Editing a minibinder against ParE

A phenylalanine on a helix of the target lay where a greasy patch met a row of acidic side chains. The target was the plasmid stabilization protein ParE from Alphaproteobacteria, and its partner was an 87-residue minibinder. Nothing was measured at the bench: every structure and every change in binding was computed.

Target sequence: MQSHDLTLAAEEDLRGIWRYTYETWGFDQAETYFDRIEACCEAVGRKQAQSRALDGLPDGIRIHRCEHHYIVWLDGDRPIIIAILHERMDFMRRLKDRL

Starting binder: EPSFFTLLRVLGALMHLQKKYPGDEEGAYRFLREKFDEEVARDMLDHVRLVARGASEEELERVIRELLRKHFEDNEERIAAFLEAVR

That phenylalanine, ParE's F34, had L14, I37 and C41 as its nonpolar neighbours and E31, D35 and E38 as its acidic ones. The binder's first helix made most of the starting contacts. All edits below were to the binder.

The first mutant carried F4->L, replacing a first-helix ring that rested on ParE's L6, E11 and L14. Computed binding went down. Leucine still met E11 and L14 but missed L6, and the binder's A85 and V86 lost touch with ParE's R15. A branched side chain probably fitted this spot less well than a flat ring.

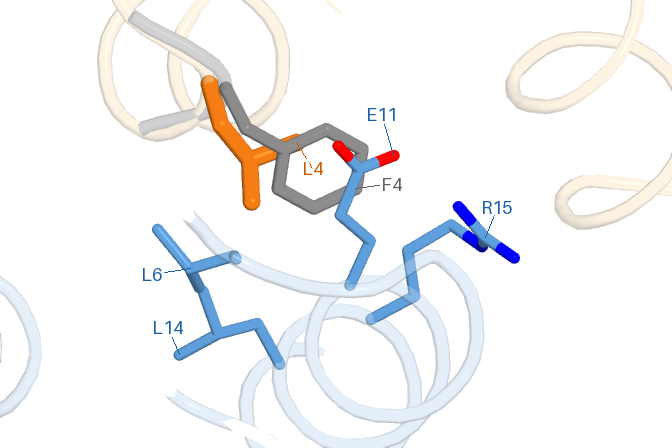
F4->L is shown with the old side chain in gray, the new one in orange, and ParE's L6, E11, L14 and R15 in blue. Dashes in these pictures mark polar contacts in a single prediction; the discussion ignores those that don't recur across predictions.

F4->H exchanged the same ring for a smaller, polar one. Predicted binding was about unchanged, and the edit was not kept. Histidine gave up ParE's L6 and L14 but formed a hydrogen bond to E11, which may have made up for the lost nonpolar contact in a way leucine could not.

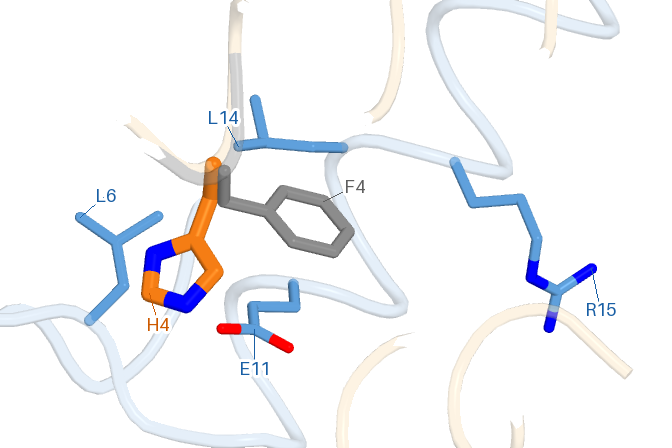
F4->H is shown beside ParE's L6, E11, L14 and R15.

The next mutant combined P2->E with F5->L. The binder's P2, in a loop, only brushed ParE's Q2, whereas F5, on the first helix, nestled among ParE's L14, F34, I37, E38 and C41. The pair was predicted to weaken binding. Glutamate stayed as peripheral as proline had been, while leucine fell short of I37 and C41, making it the likelier cause.

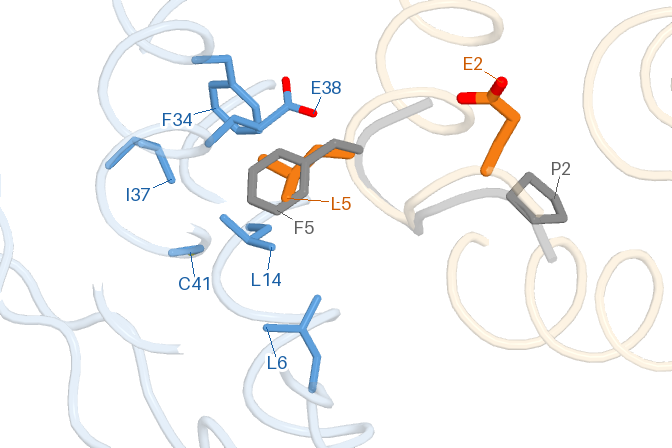
F5->L and P2->E are shown with ParE's L14, F34, I37, E38 and C41.

F5->L was then made alone in the starting design. Computed binding fell, so this edit needed no help from P2->E to do harm. Leucine again kept ParE's L14, F34 and E38 and lost I37 and C41, suggesting that it was too short to cover the patch.

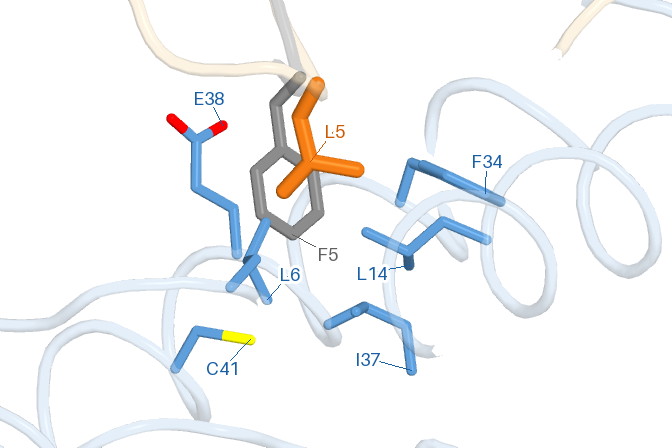
F5->L is shown among ParE's L14, F34, I37, E38 and C41.

Another mutant joined F5->A to K19->R and K35->L. Besides the ring at position 5, it replaced the binder's K19, which leaned on ParE's Y22, and its second-helix K35, which touched ParE's F27 and formed a salt bridge with E31. Computed binding went down. Alanine reached only F34, arginine stayed on Y22, and leucine kept F27 without the salt bridge. Either the uncovered patch or the missing charge pair could have contributed.

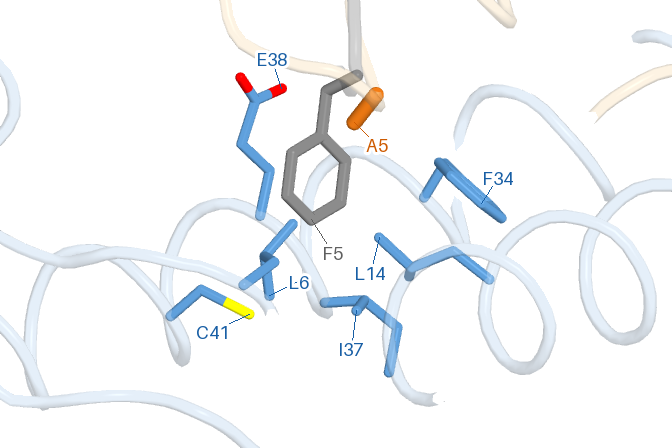
F5->A is shown facing ParE's L14, F34, I37, E38 and C41.

S3->R altered a loop serine that grazed ParE's Q2 and E38. It made little difference to predicted binding, and the starting design remained the best design so far. Arginine only skimmed Q2, so its charge apparently found no partner.

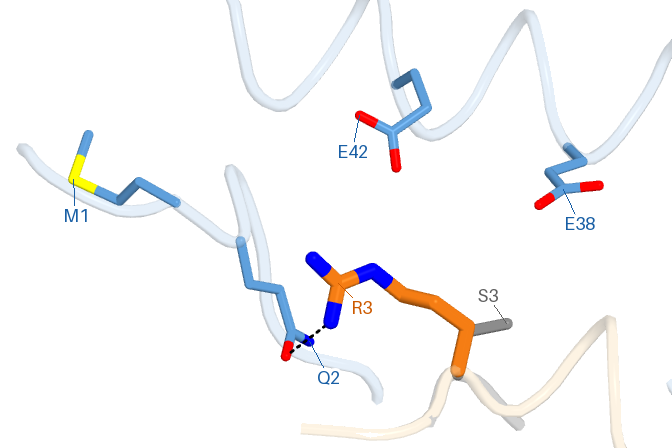
S3->R is shown near ParE's M1, Q2, E38 and E42.

L8->M and F72->Y came together. The binder's L8, on the first helix, sat against ParE's L14, R15 and F34, while F72, on the fourth, had no lasting contact with the target. Computed binding went up, and both edits were carried forward. Methionine kept F34 and traded L14 and R15 for ParE's W18, while tyrosine stayed off the interface. A flexible, sulfur-bearing chain often settles well against aromatic rings, a plausible explanation here, although neither edit was tested alone.

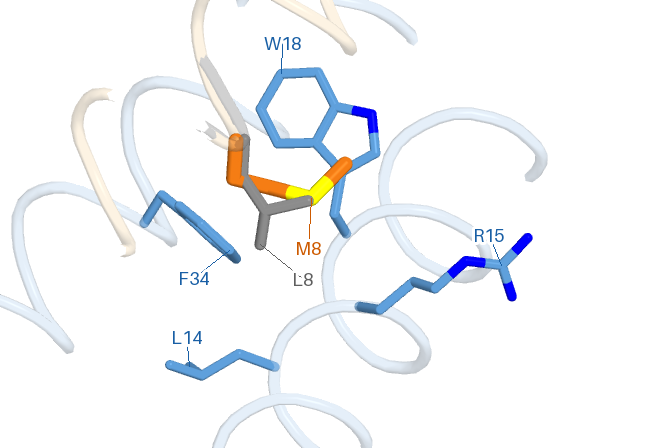
L8->M is shown with ParE's L14, R15, W18 and F34.

On that background, F5->R put a charge in place of the ring on the nonpolar patch, and K35->F replaced the lysine touching ParE's F27 and paired with E31. This mutant was predicted to bind more weakly. The binder shifted, and arginine formed salt bridges with ParE's E31 and D35 while leaving L14, I37 and C41. The new phenylalanine kept only F27. The added charge pairs seemingly did not repay what was lost.

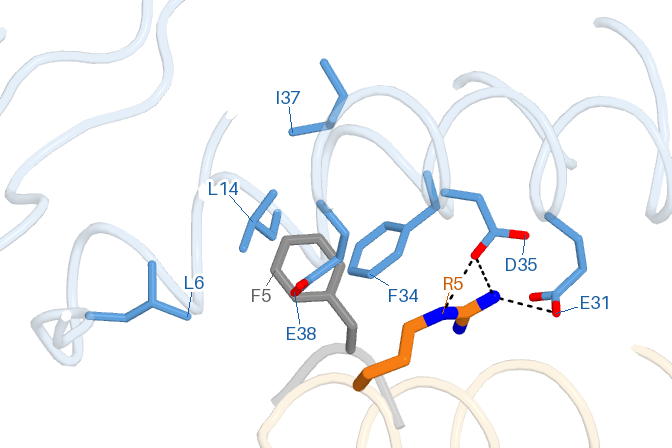
F5->R is shown with ParE's L14, E31, F34, D35, I37 and E38.

F5->L was next tried in the design containing M8, where the ring still spanned ParE's patch from L14 to C41. Computed binding dropped sharply. Leucine once more lost I37 and C41, the probable cause, and a new hydrogen bond from the binder's S3 to ParE's E38 did not rescue it.

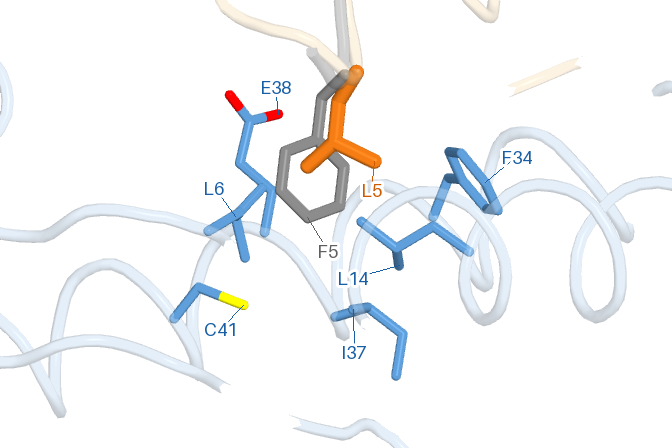
F5->L is shown against ParE's L14, F34, I37, E38 and C41.

R78->K changed a fourth-helix arginine that had only glancing contact with ParE's Q2. The edit was predicted to strengthen binding, and this mutant became the best design so far. Lysine made no stable contact itself, but the binder settled differently. Its F4 and M8 gained contact with ParE's R15, and its R9 with E31, while its second helix came away from ParE's F27. The repositioning may have helped, though the contacts did not reveal why so mild a swap caused it.

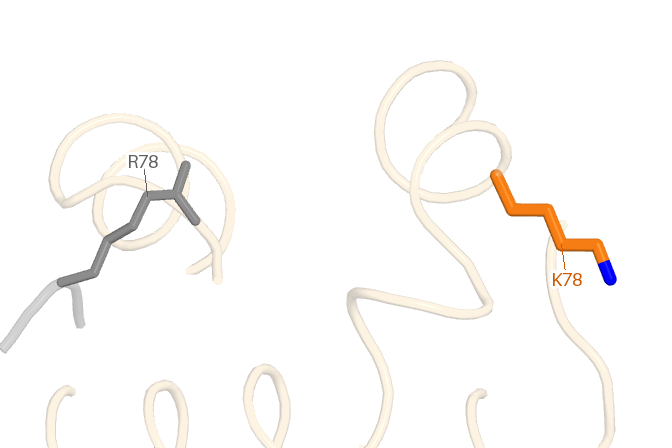
R78->K is shown with the old binder laid onto the new pose and no ParE residue near enough to draw.

F5->G, R9->K and A13->V were then combined on the first helix. F5 covered the nonpolar patch, R9 formed salt bridges with ParE's E31, D35 and E38, and A13 lay on ParE's F27. Computed binding went down steeply. Glycine hardly met the target, lysine kept D35 and E38 but lost E31, and valine only brushed F27. Losing the ring probably mattered, and glycine and valine may also have loosened the helix, but the effects could not be separated.

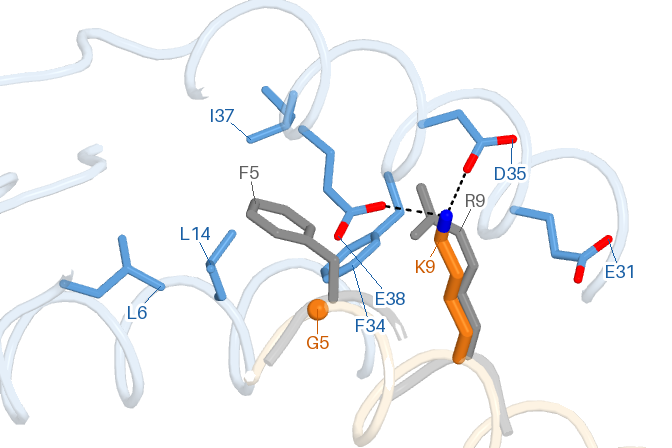
R9->K and F5->G are shown with ParE's L14, E31, F34, D35, I37 and E38.

F4->L, V86->F and R87->H altered both ends of the binder. F4 touched ParE's L6, E11, L14 and R15. V86 and R87 by now rested on ParE's F27, and R87 also made polar contacts with D28 and T32. A large loss of binding was predicted. Leucine kept only E11 and L14, the new phenylalanine merely grazed R15, and histidine had no steady partner. Losses at both ends likely added up.

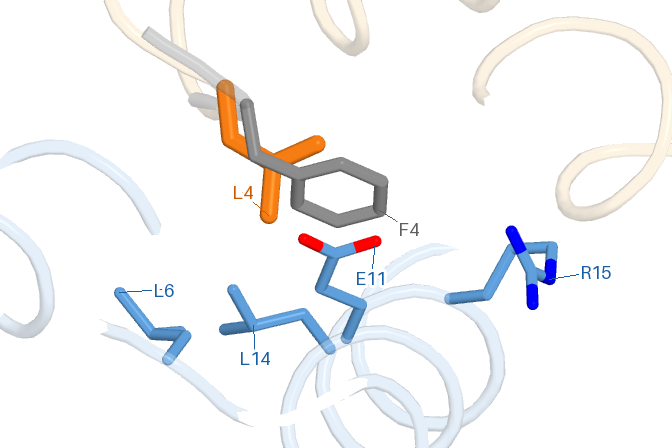
F4->L is shown next to ParE's L6, E11, L14 and R15.

A13->S and M15->E made the first helix more polar. The binder's A13 lay against ParE's F27, while its M15 no longer had a steady target contact. Computed binding declined. Serine scarcely reached F27. Glutamate met ParE's Y22 and formed a salt bridge with its R19, but the binder's E57 lost its own bridge to that arginine, so one charge pair may simply have replaced another.

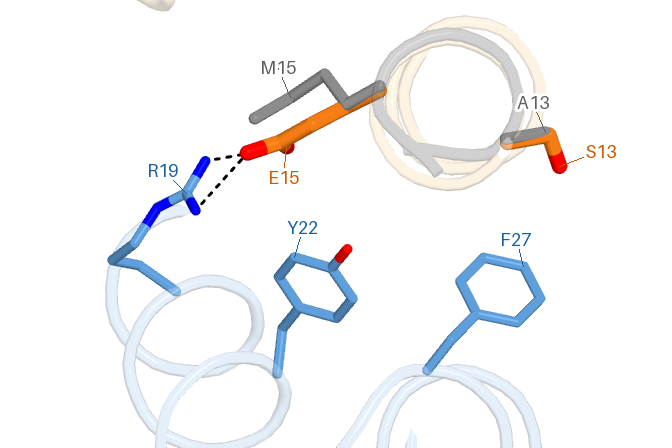
M15->E and A13->S are shown with ParE's R19, Y22 and F27.

A13->S and M15->E were also tried with E76->R, at a fourth-helix position that made no regular contact with ParE. Computed binding rose above that of the best design so far, and all three edits were kept. Serine and glutamate made the same contacts as in the previous mutant, but this time the binder's E57 held on to ParE's R19. Only E76->R separated the two mutants, so it made the difference in this setting. The arginine had no steady target contact, so its effect was presumably indirect, perhaps through the binder's overall charge.

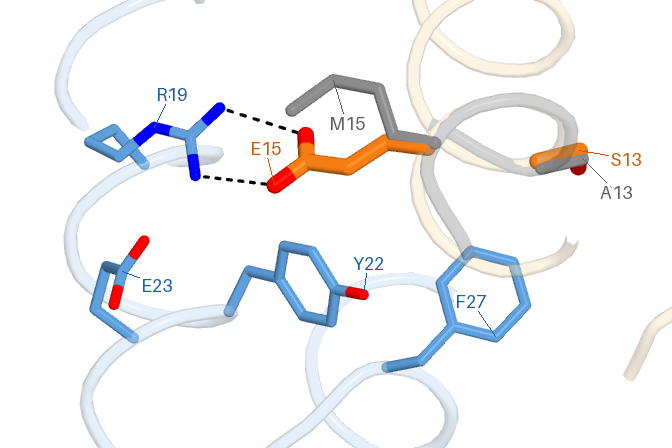
M15->E and A13->S are shown beside ParE's R19, Y22, E23 and F27.

F4->M with F5->L replaced both neighbouring rings, the first lying on ParE's L6, E11, L14 and R15 and the second on the patch around F34. The pair was predicted to weaken binding greatly. Methionine lost L6 and L14, and leucine again missed I37 and C41, which probably left much of the nonpolar surface poorly covered.

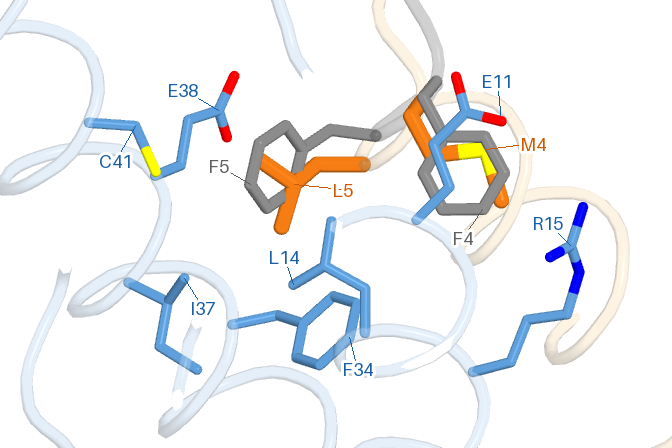
F5->L and F4->M are shown with ParE's E11, L14, R15, F34, I37 and C41.

E61->D shortened a fourth-helix glutamate that lay along ParE's R15 and formed a salt bridge with it. Computed binding held about level, and the edit was not adopted. Aspartate kept the bridge without the packing, suggesting that the extra length added little.

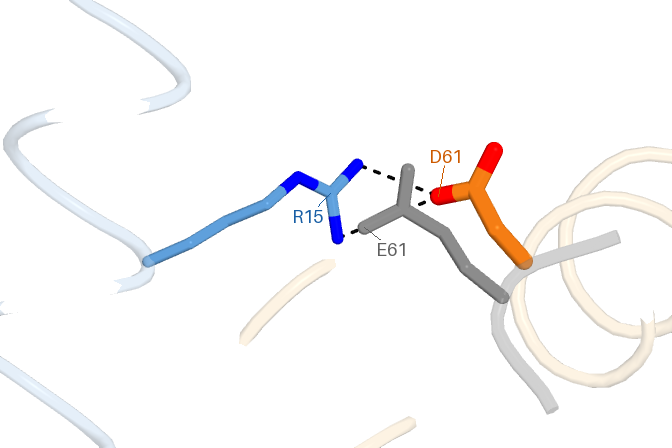
E61->D is shown with ParE's R15.

The best design overall carried L8->M, A13->S, M15->E, F72->Y, E76->R and R78->K. It was predicted to bind far better than the starting design, and its interface was modelled with confidence.

Final binder: EPSFFTLMRVLGSLEHLQKKYPGDEEGAYRFLREKFDEEVARDMLDHVRLVARGASEEELERVIRELLRKHYEDNREKIAAFLEAVR

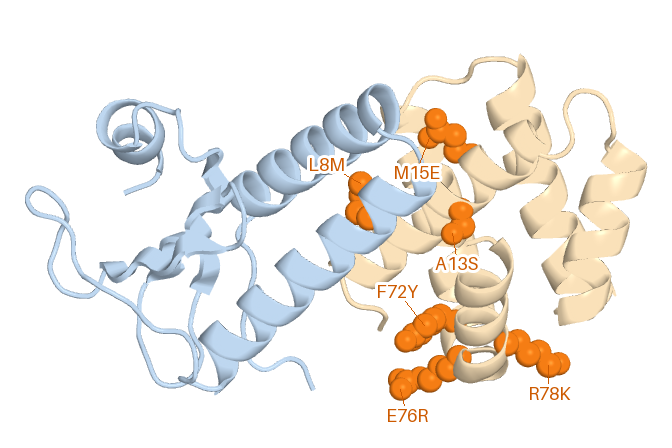
The whole final complex is shown with ParE in pale blue, the binder in pale orange, and side chains that differ from the start as orange spheres.

Above all, the predictions favored phenylalanine at binder position 5, reaching across ParE's L14 and F34 to I37 and C41. They also favored a ring at position 4, where histidine did about as well as phenylalanine. The best design placed methionine at position 8 against ParE's W18 and F34, arginine at 9 against E31, D35 and E38, and histidine at 16 against Y22 and F27, though none of these was tested alone. Acidic side chains at binder positions 15, 57 and 61 paired with ParE's R19 and R15, and the binder's V86 and R87 added contacts around F27 and D35. Positive residues away from the interface, lysine at 78 and arginine at 76, helped for unclear reasons. What the predictions advised against was leucine at position 4, and a smaller or charged side chain at position 5, even one that brought new salt bridges.